# Nanobody mutations against a Rhodococcus ABC transporter substrate-binding protein

Target sequence: MDEKRQHATYDKLSAIAPTVGPPPGLSTAYGTTVEQQTELVAKALGKEAEGKALLSGLDAKFDAAIAANPSFAGKTAAVGAYSIDGYGAYVPGDARADFMTRLGFTIPTAITEKATGNFYIPVANENLNLFDADLTVLLPIFLDSSAFANDPLLRAIPSAQEGHLLILDDPALVNAFSSGSVPGLTYAIDNAVPKFASTLVA

Starting nanobody, numbered sequentially like the target: EVQLVESGGGQVETGGSLRLSCQASGSTSSIYYMAWFRQRPGKEREFVATIFSRSGSTTYGSSVKGRFTISRDNAKSTVYLQMNSLKPEDTAVYYCYANLRYGNSWGQGTQVTVSS

Here is the predicted structure of the unmutated complex.
């Protein structure tokens, strides 16, 4: 990768992590799957067998999580963040939303209808009912979760009233869940999926 | 986007057999797994069986394990549910399900009725 292309890619990636979502325009550069990215890097390094093994291991991890949690299929999951800019929801194409759909969840139609080429939409305090789902997962971004965990408007949504609101506030887990990499997704399967399962049955 | 069309439902006596089919069309290469769910009268939808696209491995709900078999024909983009030793409690609407990268799809459902 030439210096200009590598620099532009780094700037876009740096703007995402540890942010609430990709900047405008980055979604087209981020439209590749973990499979496509892993295969591309492995080919560039002459390590295609190792790349294949990583992807097979990730698939086996997902398959095991799905087999252990067949009730995820057909349930809705809303995934969002709270940052200095307030609340926002992740939409299909973002790694966090795509992780949930890979497990069998559906992103609520109310959220997907608002996605217009971005992988993240701001959610005004008046519209927190957009997060209502069978499971609601929220991430603190550059904040302690105390900034929003007891927000009366958030706690009023039906999923929160039912005990189906999960705040992922472990920094290692938030970073892994946000990464979209084989190691990050592997860590998230091992450490977030059990929390999803226990929160759904609460 | 994937569309799912079920067929093969109907009435059968206790101890009998039926084979359900689910044909997928559209972006079928995007499917991570296909599954069957059922909704019994007055009950919530419950898991029946899954087949994973890459490995071909299968899983079953405890109430159907040993009696039902999920299988696939990749050339026809079709998943089957062979239901043997049917019981009245297997009476339900059976739904095909497909999990994809960008979401998931449900079929319209097919009625299976097992008479005593």
């Amino acid at each position: 990768m030439d210096e200009k292309r590598q620099h532009a890619t780094y700037d876009k990636l740096s703007a995402i992590a540890p942010t609430v979502g990709p900047p405008p325009g980055l979604s087209t550069a981020y439209g590749t799957t973990v499979e496509q990215q892993t295969e591309l890097v492995a080919k560039a390094l002459g390590k295609e067998a190792e790349g294949k093994a990583l992807l097979s291991g990730l698939d086996a991890k997902f398959d095991a999580a799905i087999a252990a949690n067949p009730s995820f299929a057909g349930k809705t999951a809303a995934v969002g963040a709270y940052s200095i800019d307030g609340y926002g929801a992740y939409v299909p194409g973002d790694a966090r939303a795509d992780f949930m759909t890979r497990l069998g969840f559906t992103i609520p139609t109310a959220i997907t209808e608002k996605a217009t080429g971005n992988f993240y939409i701001p959610v005004a305090n008046e519209n927190l009912n957009l997060f209502d789902a069978d499971l609601t997962v929220l991430l603190p971004i550059f904040l302690d979760s105390s900034a929003f965990a007891n927000d009366p408007l958030l706690r009023a949504i039906p999923s929160a009233q039912e005990g189906h609101l999960l705040i992922l506030d472990d920094p290692a887990l938030v970073n892994a869940f946000s990464s979209g990499s084989v190691p990050g997704l592997t860590y998230a399967i091992d450490n977030a999926v059990p929390k999803f399962a226990s929160t759904l049955v609460a | 986007e994937v569309q799912l069309v079920e067929s093969g439902g109907g009435q059968v006596e206790t101890g009998g057999s039926l084979r359900l089919s689910c044909q997928a069309s559209g972006s079928t290469s995007s499917i991570y797994y296909m599954a069957w769910f059922r909704q019994r009268p007055g009950k919530e939808r419950e898991f029946v069986a899954t087949i994973f696209s890459r490995s071909g491995s299968t899983t079953y709900g405890s109430s159907v394990k040993g009696r039902f078999t999920i299988s696939r024909d990749n050339a026809k983009s079709t998943v089957y549910l062979q239901m043997n030793s049917l019981k009245p409690e297997d009476t339900a609407v059976y739904y095909c399900y497909a999990n994809l990268r960008y979401g998931n799809s449900w079929g319209q459902g097919t009625q299976v009725t097992v008479s005593s």

All structures and binding effects described here are inferred by computation, not observed in experiments.

## Design 1: G103L

What happens when leucine replaces this CDR3 glycine?

Result: The design ranks lower than the start. Either residue only grazes target T101, but binder R54 loses its salt bridge to target D59, and binder N104 its hydrogen bond to target T106. New contacts with target A60 and A67 apparently do not compensate.

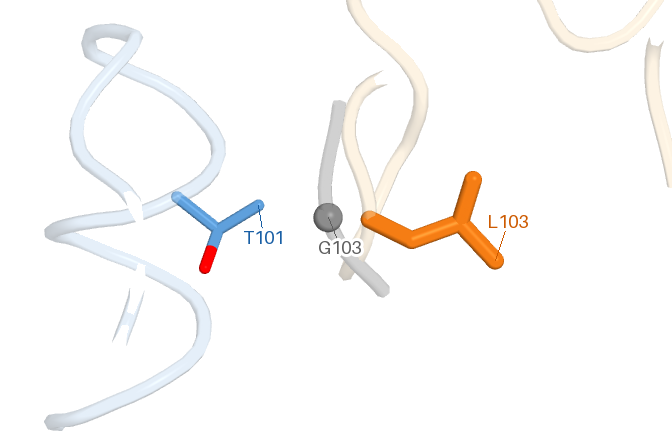
G103L beside target T101, with the old side chain gray, the new one orange and target residues blue. Dashes in these pictures mark polar contacts in a single prediction; only those that persist from model to model count as bonds in the text.

## Design 2: Y33S and N104S

How do serines fare in CDR1 and CDR3?

Result: Binding is predicted to be much weaker. Binder Y33 rests against target I66, while binder N104 hydrogen-bonds to target T106 and the backbone of target G104 and F105. The serines, probably too short, keep none of this, and binder Y97 and W106 lose contacts too.

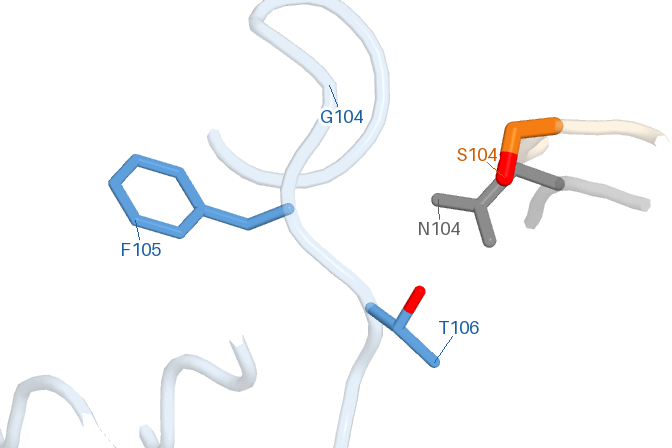
N104S with target G104, F105 and T106.

## Design 3: R101Y and N104P

What about tyrosine and proline in CDR3?

Result: This pair is far inferior by the score, and the model cannot place the nanobody reliably. Tyrosine cannot form binder R101's salt bridges to target E35 and D98, and proline lacks N104's hydrogen-bonding amide. Either change could be responsible.

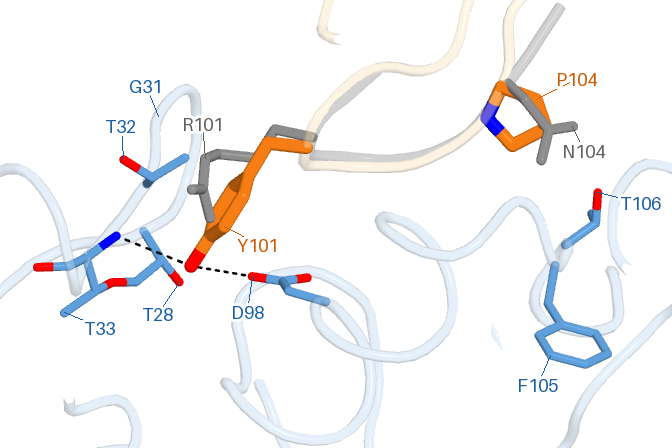
R101Y and N104P near target T33, D98, F105 and T106.

## Design 4: S57G

Does removing a CDR2 side chain matter?

Result: S57G is predicted to be advantageous, and this becomes the working design. Neither residue makes lasting contact with the target, so contacts do not explain the gain. Glycine may let the loop bend more comfortably.

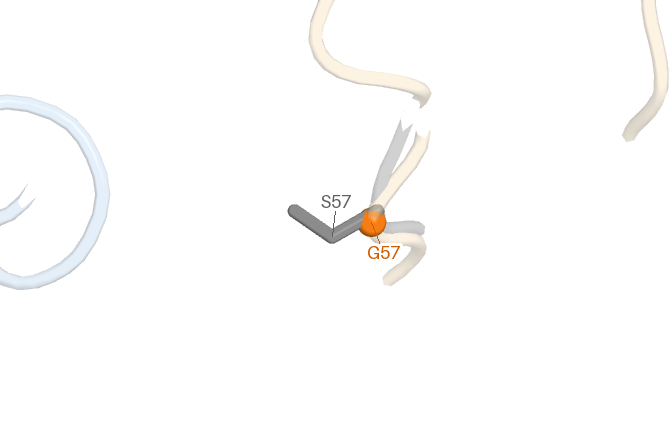
S57G, with no target residue near enough to draw.

## Design 5: Y33W and F52H

Can CDR1 and CDR2 exchange their rings for others?

Result: The design ranks far lower. Binder W33 keeps the contact with target I66 and adds a hydrogen bond to the target R102 backbone. Binder F52 lay against target D63 and I66, whereas the more polar histidine meets D59 and D63. The salt bridge to target E35 and binder W106's contact with target G74 also disappear.

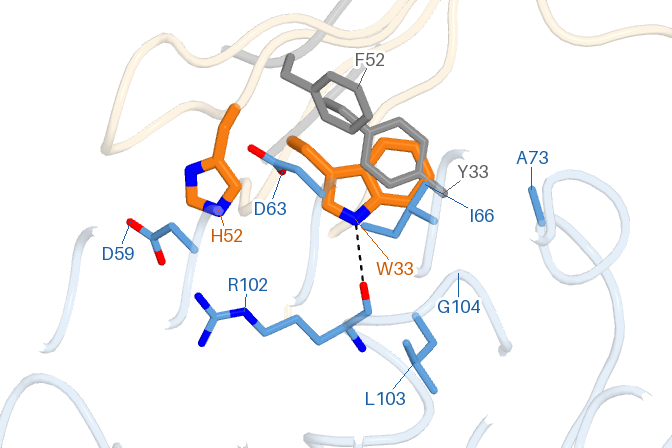
Y33W and F52H with target D59, D63, I66 and R102.

## Design 6: Y32R

Does arginine suit this CDR1 position?

Result: By the model, the nanobody is much less likely to bind, and its placement becomes uncertain. Binder Y32 lies against target R102. A neutral aromatic ring suits arginine's flat, charged end, whereas a second arginine may repel it.

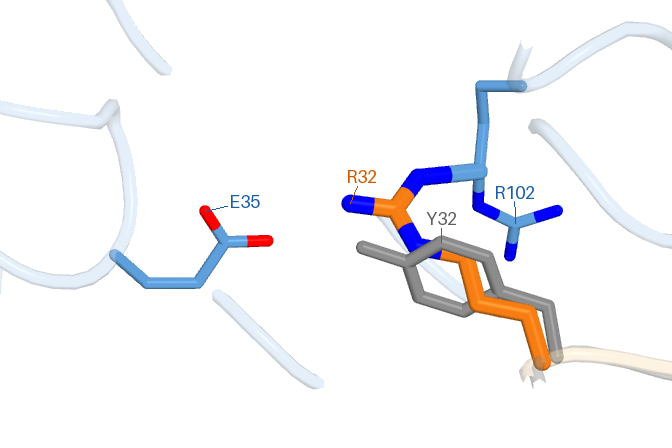
Y32R with target E35 and R102.

## Design 7: G103A and N104H

How does CDR3 respond to alanine and histidine?

Result: The pair is predicted to be very damaging. Alanine, like glycine, just brushes target T101. Histidine trades binder N104's hydrogen bonds for one to the target T101 backbone. Binder Y97 and N99 lose their bonds to the backbone of target G104 and T101, and binder Y32 leaves target R102 for D59 and D63, suggesting a shifted interface.

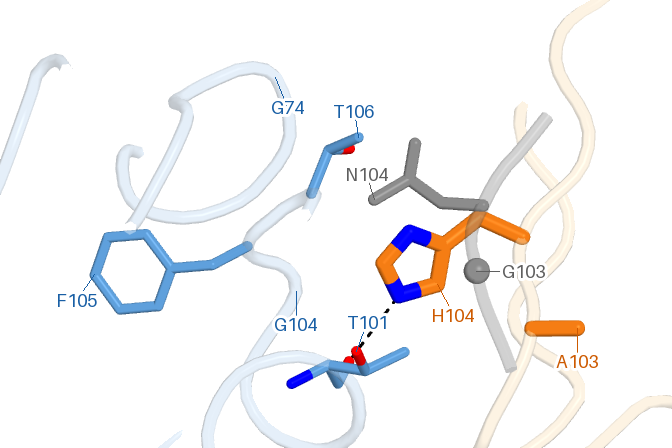
G103A and N104H with target T101, G104, F105 and T106.

## Design 8: Y32R and Y102R

What if both CDR1 and CDR3 receive an arginine?

Result: This design falls far below the working design in rank. Binder R32 forms a salt bridge with target E35, and binder R102 forms one with target D98, which the tyrosine only skimmed. However, R32 sits against the like charge of target R102, a plausible cost.

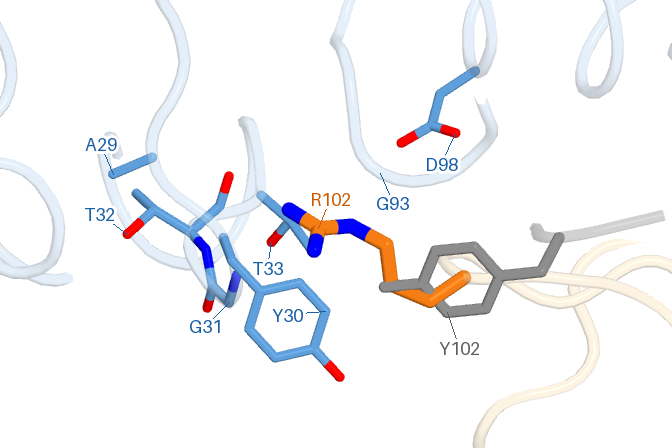
Y102R near target T33, G93 and D98.

## Design 9: F52N and S55M

How do asparagine and methionine fare in CDR2?

Result: Much weaker binding is predicted, with no dependable docking arrangement. Binder S55 had only slight contact with target D63, while F52 covered D63 and I66. Losing that ring is the likelier cause, though the pair does not isolate it.

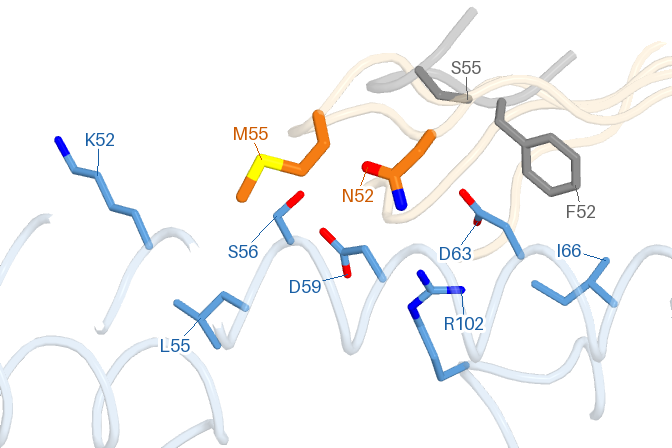
F52N and S55M near target D59, D63 and I66.

## Design 10: Y32R and G103T

What happens when the CDR1 arginine accompanies a CDR3 threonine?

Result: The combination is greatly inferior by the score. Binder R32 now forms salt bridges with target D59 and D63 but remains near positively charged target R102. Threonine adds nothing to glycine's faint contact with target T101.

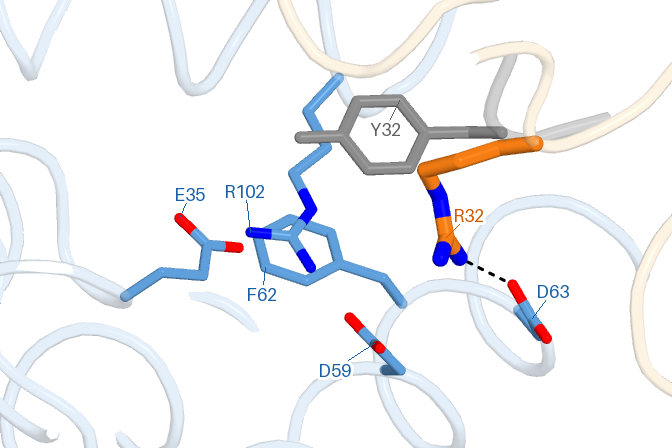
Y32R with target D59, D63 and R102.

## Design 11: T28I and L100D

What do isoleucine in CDR1 and aspartate in CDR3 do?

Result: The nanobody is less likely to bind, by the model. Binder position 28 stays clear of the target, and aspartate gives up L100's light touch on target T101. Binder R101's salt bridge to target E35 also goes, but the cause of the decline is unclear.

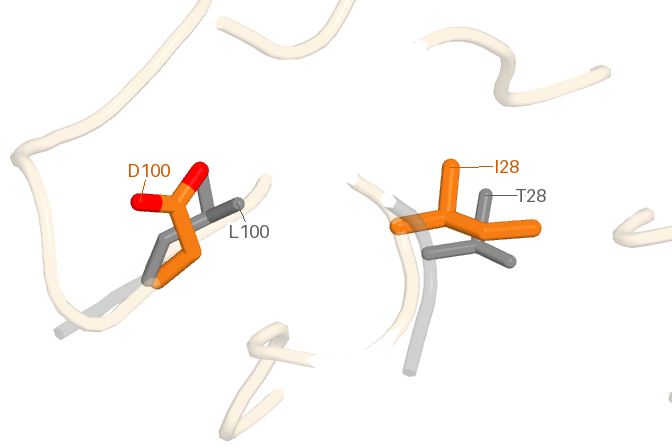
T28I and L100D, with no target residue in drawing range.

## Design 12: M34T and L100Y

And threonine in CDR1 with tyrosine in CDR3?

Result: Tighter binding is predicted, and both mutations join S57G in the working design. Binder position 34 has no steady target partner, and Y100 grazes target T101 as leucine did, leaving the gain unexplained. The E35 salt bridge is lost here too, so it seems dispensable.

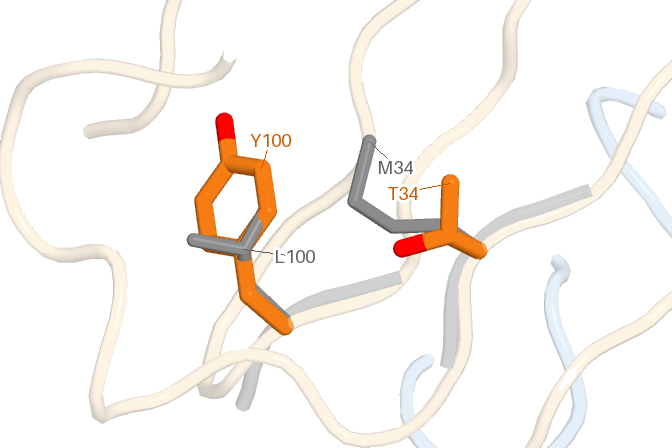
M34T and L100Y, with no target residue close enough to show.

## Design 13: Y32Q and G103N

Do neutral amides suit these CDR1 and CDR3 positions?

Result: The design ranks much lower. Binder Q32 touches and hydrogen-bonds to target R102, and the E35 salt bridge returns. Binder N103 only brushes target T101, while N104 loses its bond to the target G104 backbone. Avoiding positive charge at position 32 may not suffice, although G103N could share the blame.

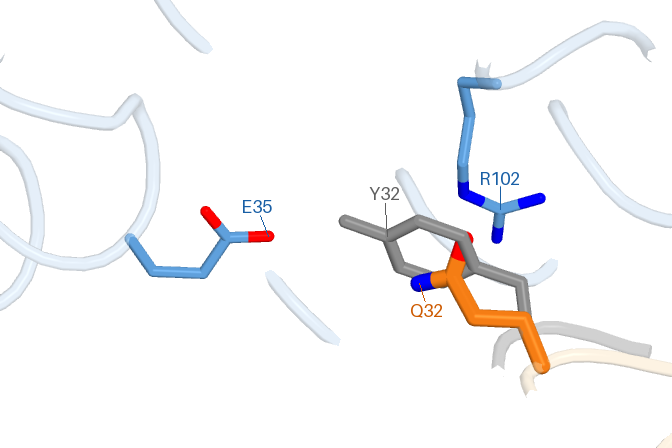
Y32Q with target E35 and R102.

## Design 14: N104R

Can arginine stand in for this CDR3 asparagine?

Result: N104R is predicted to be severely damaging, and the model finds no trustworthy placement. Made alone, it shows that binder N104 matters. Its compact amide both donates and accepts hydrogen bonds, which probably fits the target loop from G104 to T106 in a way arginine cannot.

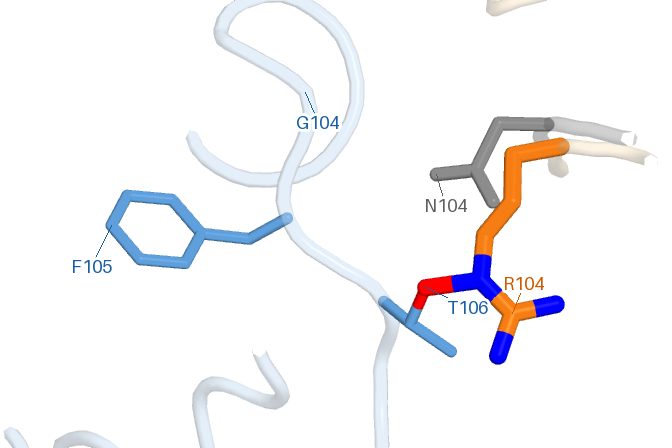
N104R with target G104, F105 and T106.

## Design 15: Y32P and F52V

What follows from proline in CDR1 and valine in CDR2?

Result: By the model, binding is far less likely, and the nanobody's position is uncertain. The binder gives up the rings that met target R102, D63 and I66. Smaller nonpolar residues probably cover too little of these helices, and proline may also distort CDR1.

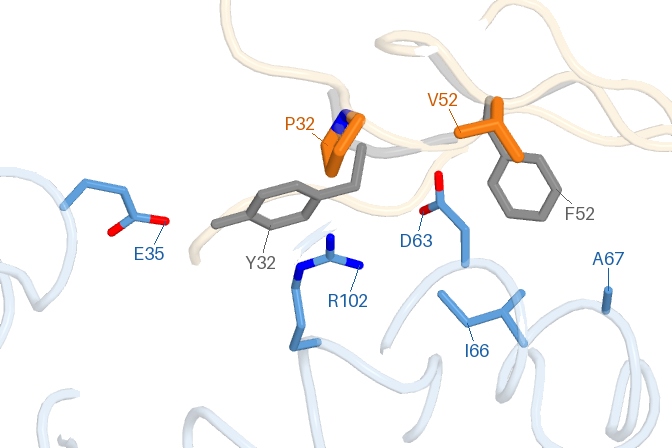
Y32P and F52V, overlaid on the earlier design's pose, near target D63, I66 and R102.

## Design 16: R101D and Y102G

How do aspartate and glycine fare in CDR3?

Result: The pair is superior by the score and enters the working design. Binder R101 by now only skims target T33, and binder Y102 leans on target D98. Neither replacement makes steady target contact, and binder N104 loses its bond to the target G104 backbone. The contacts do not account for the improvement, though a change in loop shape might.

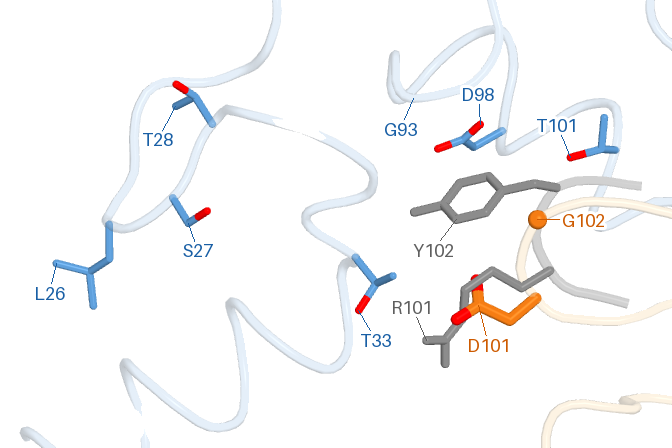
R101D and Y102G near target T33, D98 and T101.

## The overall best design

Design 16 carries M34T, S57G, L100Y, R101D and Y102G. It ranks far above the start, and its interface is predicted with confidence.

Final sequence: EVQLVESGGGQVETGGSLRLSCQASGSTSSIYYTAWFRQRPGKEREFVATIFSRSGGTTYGSSVKGRFTISRDNAKSTVYLQMNSLKPEDTAVYYCYANYDGGNSWGQGTQVTVSS

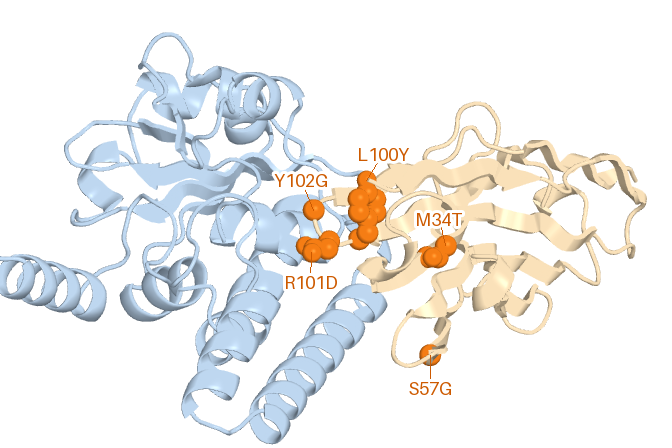
The final complex, with the target pale blue, the binder pale orange and side chains that differ from the start as orange spheres.

## What this target wants

The predictions favor aromatic side chains against the target's helices: binder Y32 on R102, Y33 on I66, and F52 across D63, I66 and A67, with binder R54 forming a salt bridge to target D59. Positions 33 and 52 changed only in pairs, so their individual importance is less certain. The binder's framework rings F37, F47 and W106, never varied, cover target A73, P70 and G74 respectively.

In CDR3, the favored side chains are neutral hydrogen-bond partners. Binder Y97 bonds to the target backbone at G104, N99 to the backbone at T101, and N104 to the F105 backbone and to T106.

The model favors avoiding arginine at binder position 32, replacements for N104, and probably anything larger than glycine at 103. Salt bridges to target E35 and D98 appear unnecessary. The predicted gains all come from mutations at the edge of the interface or away from it, with the aromatic contacts left in place.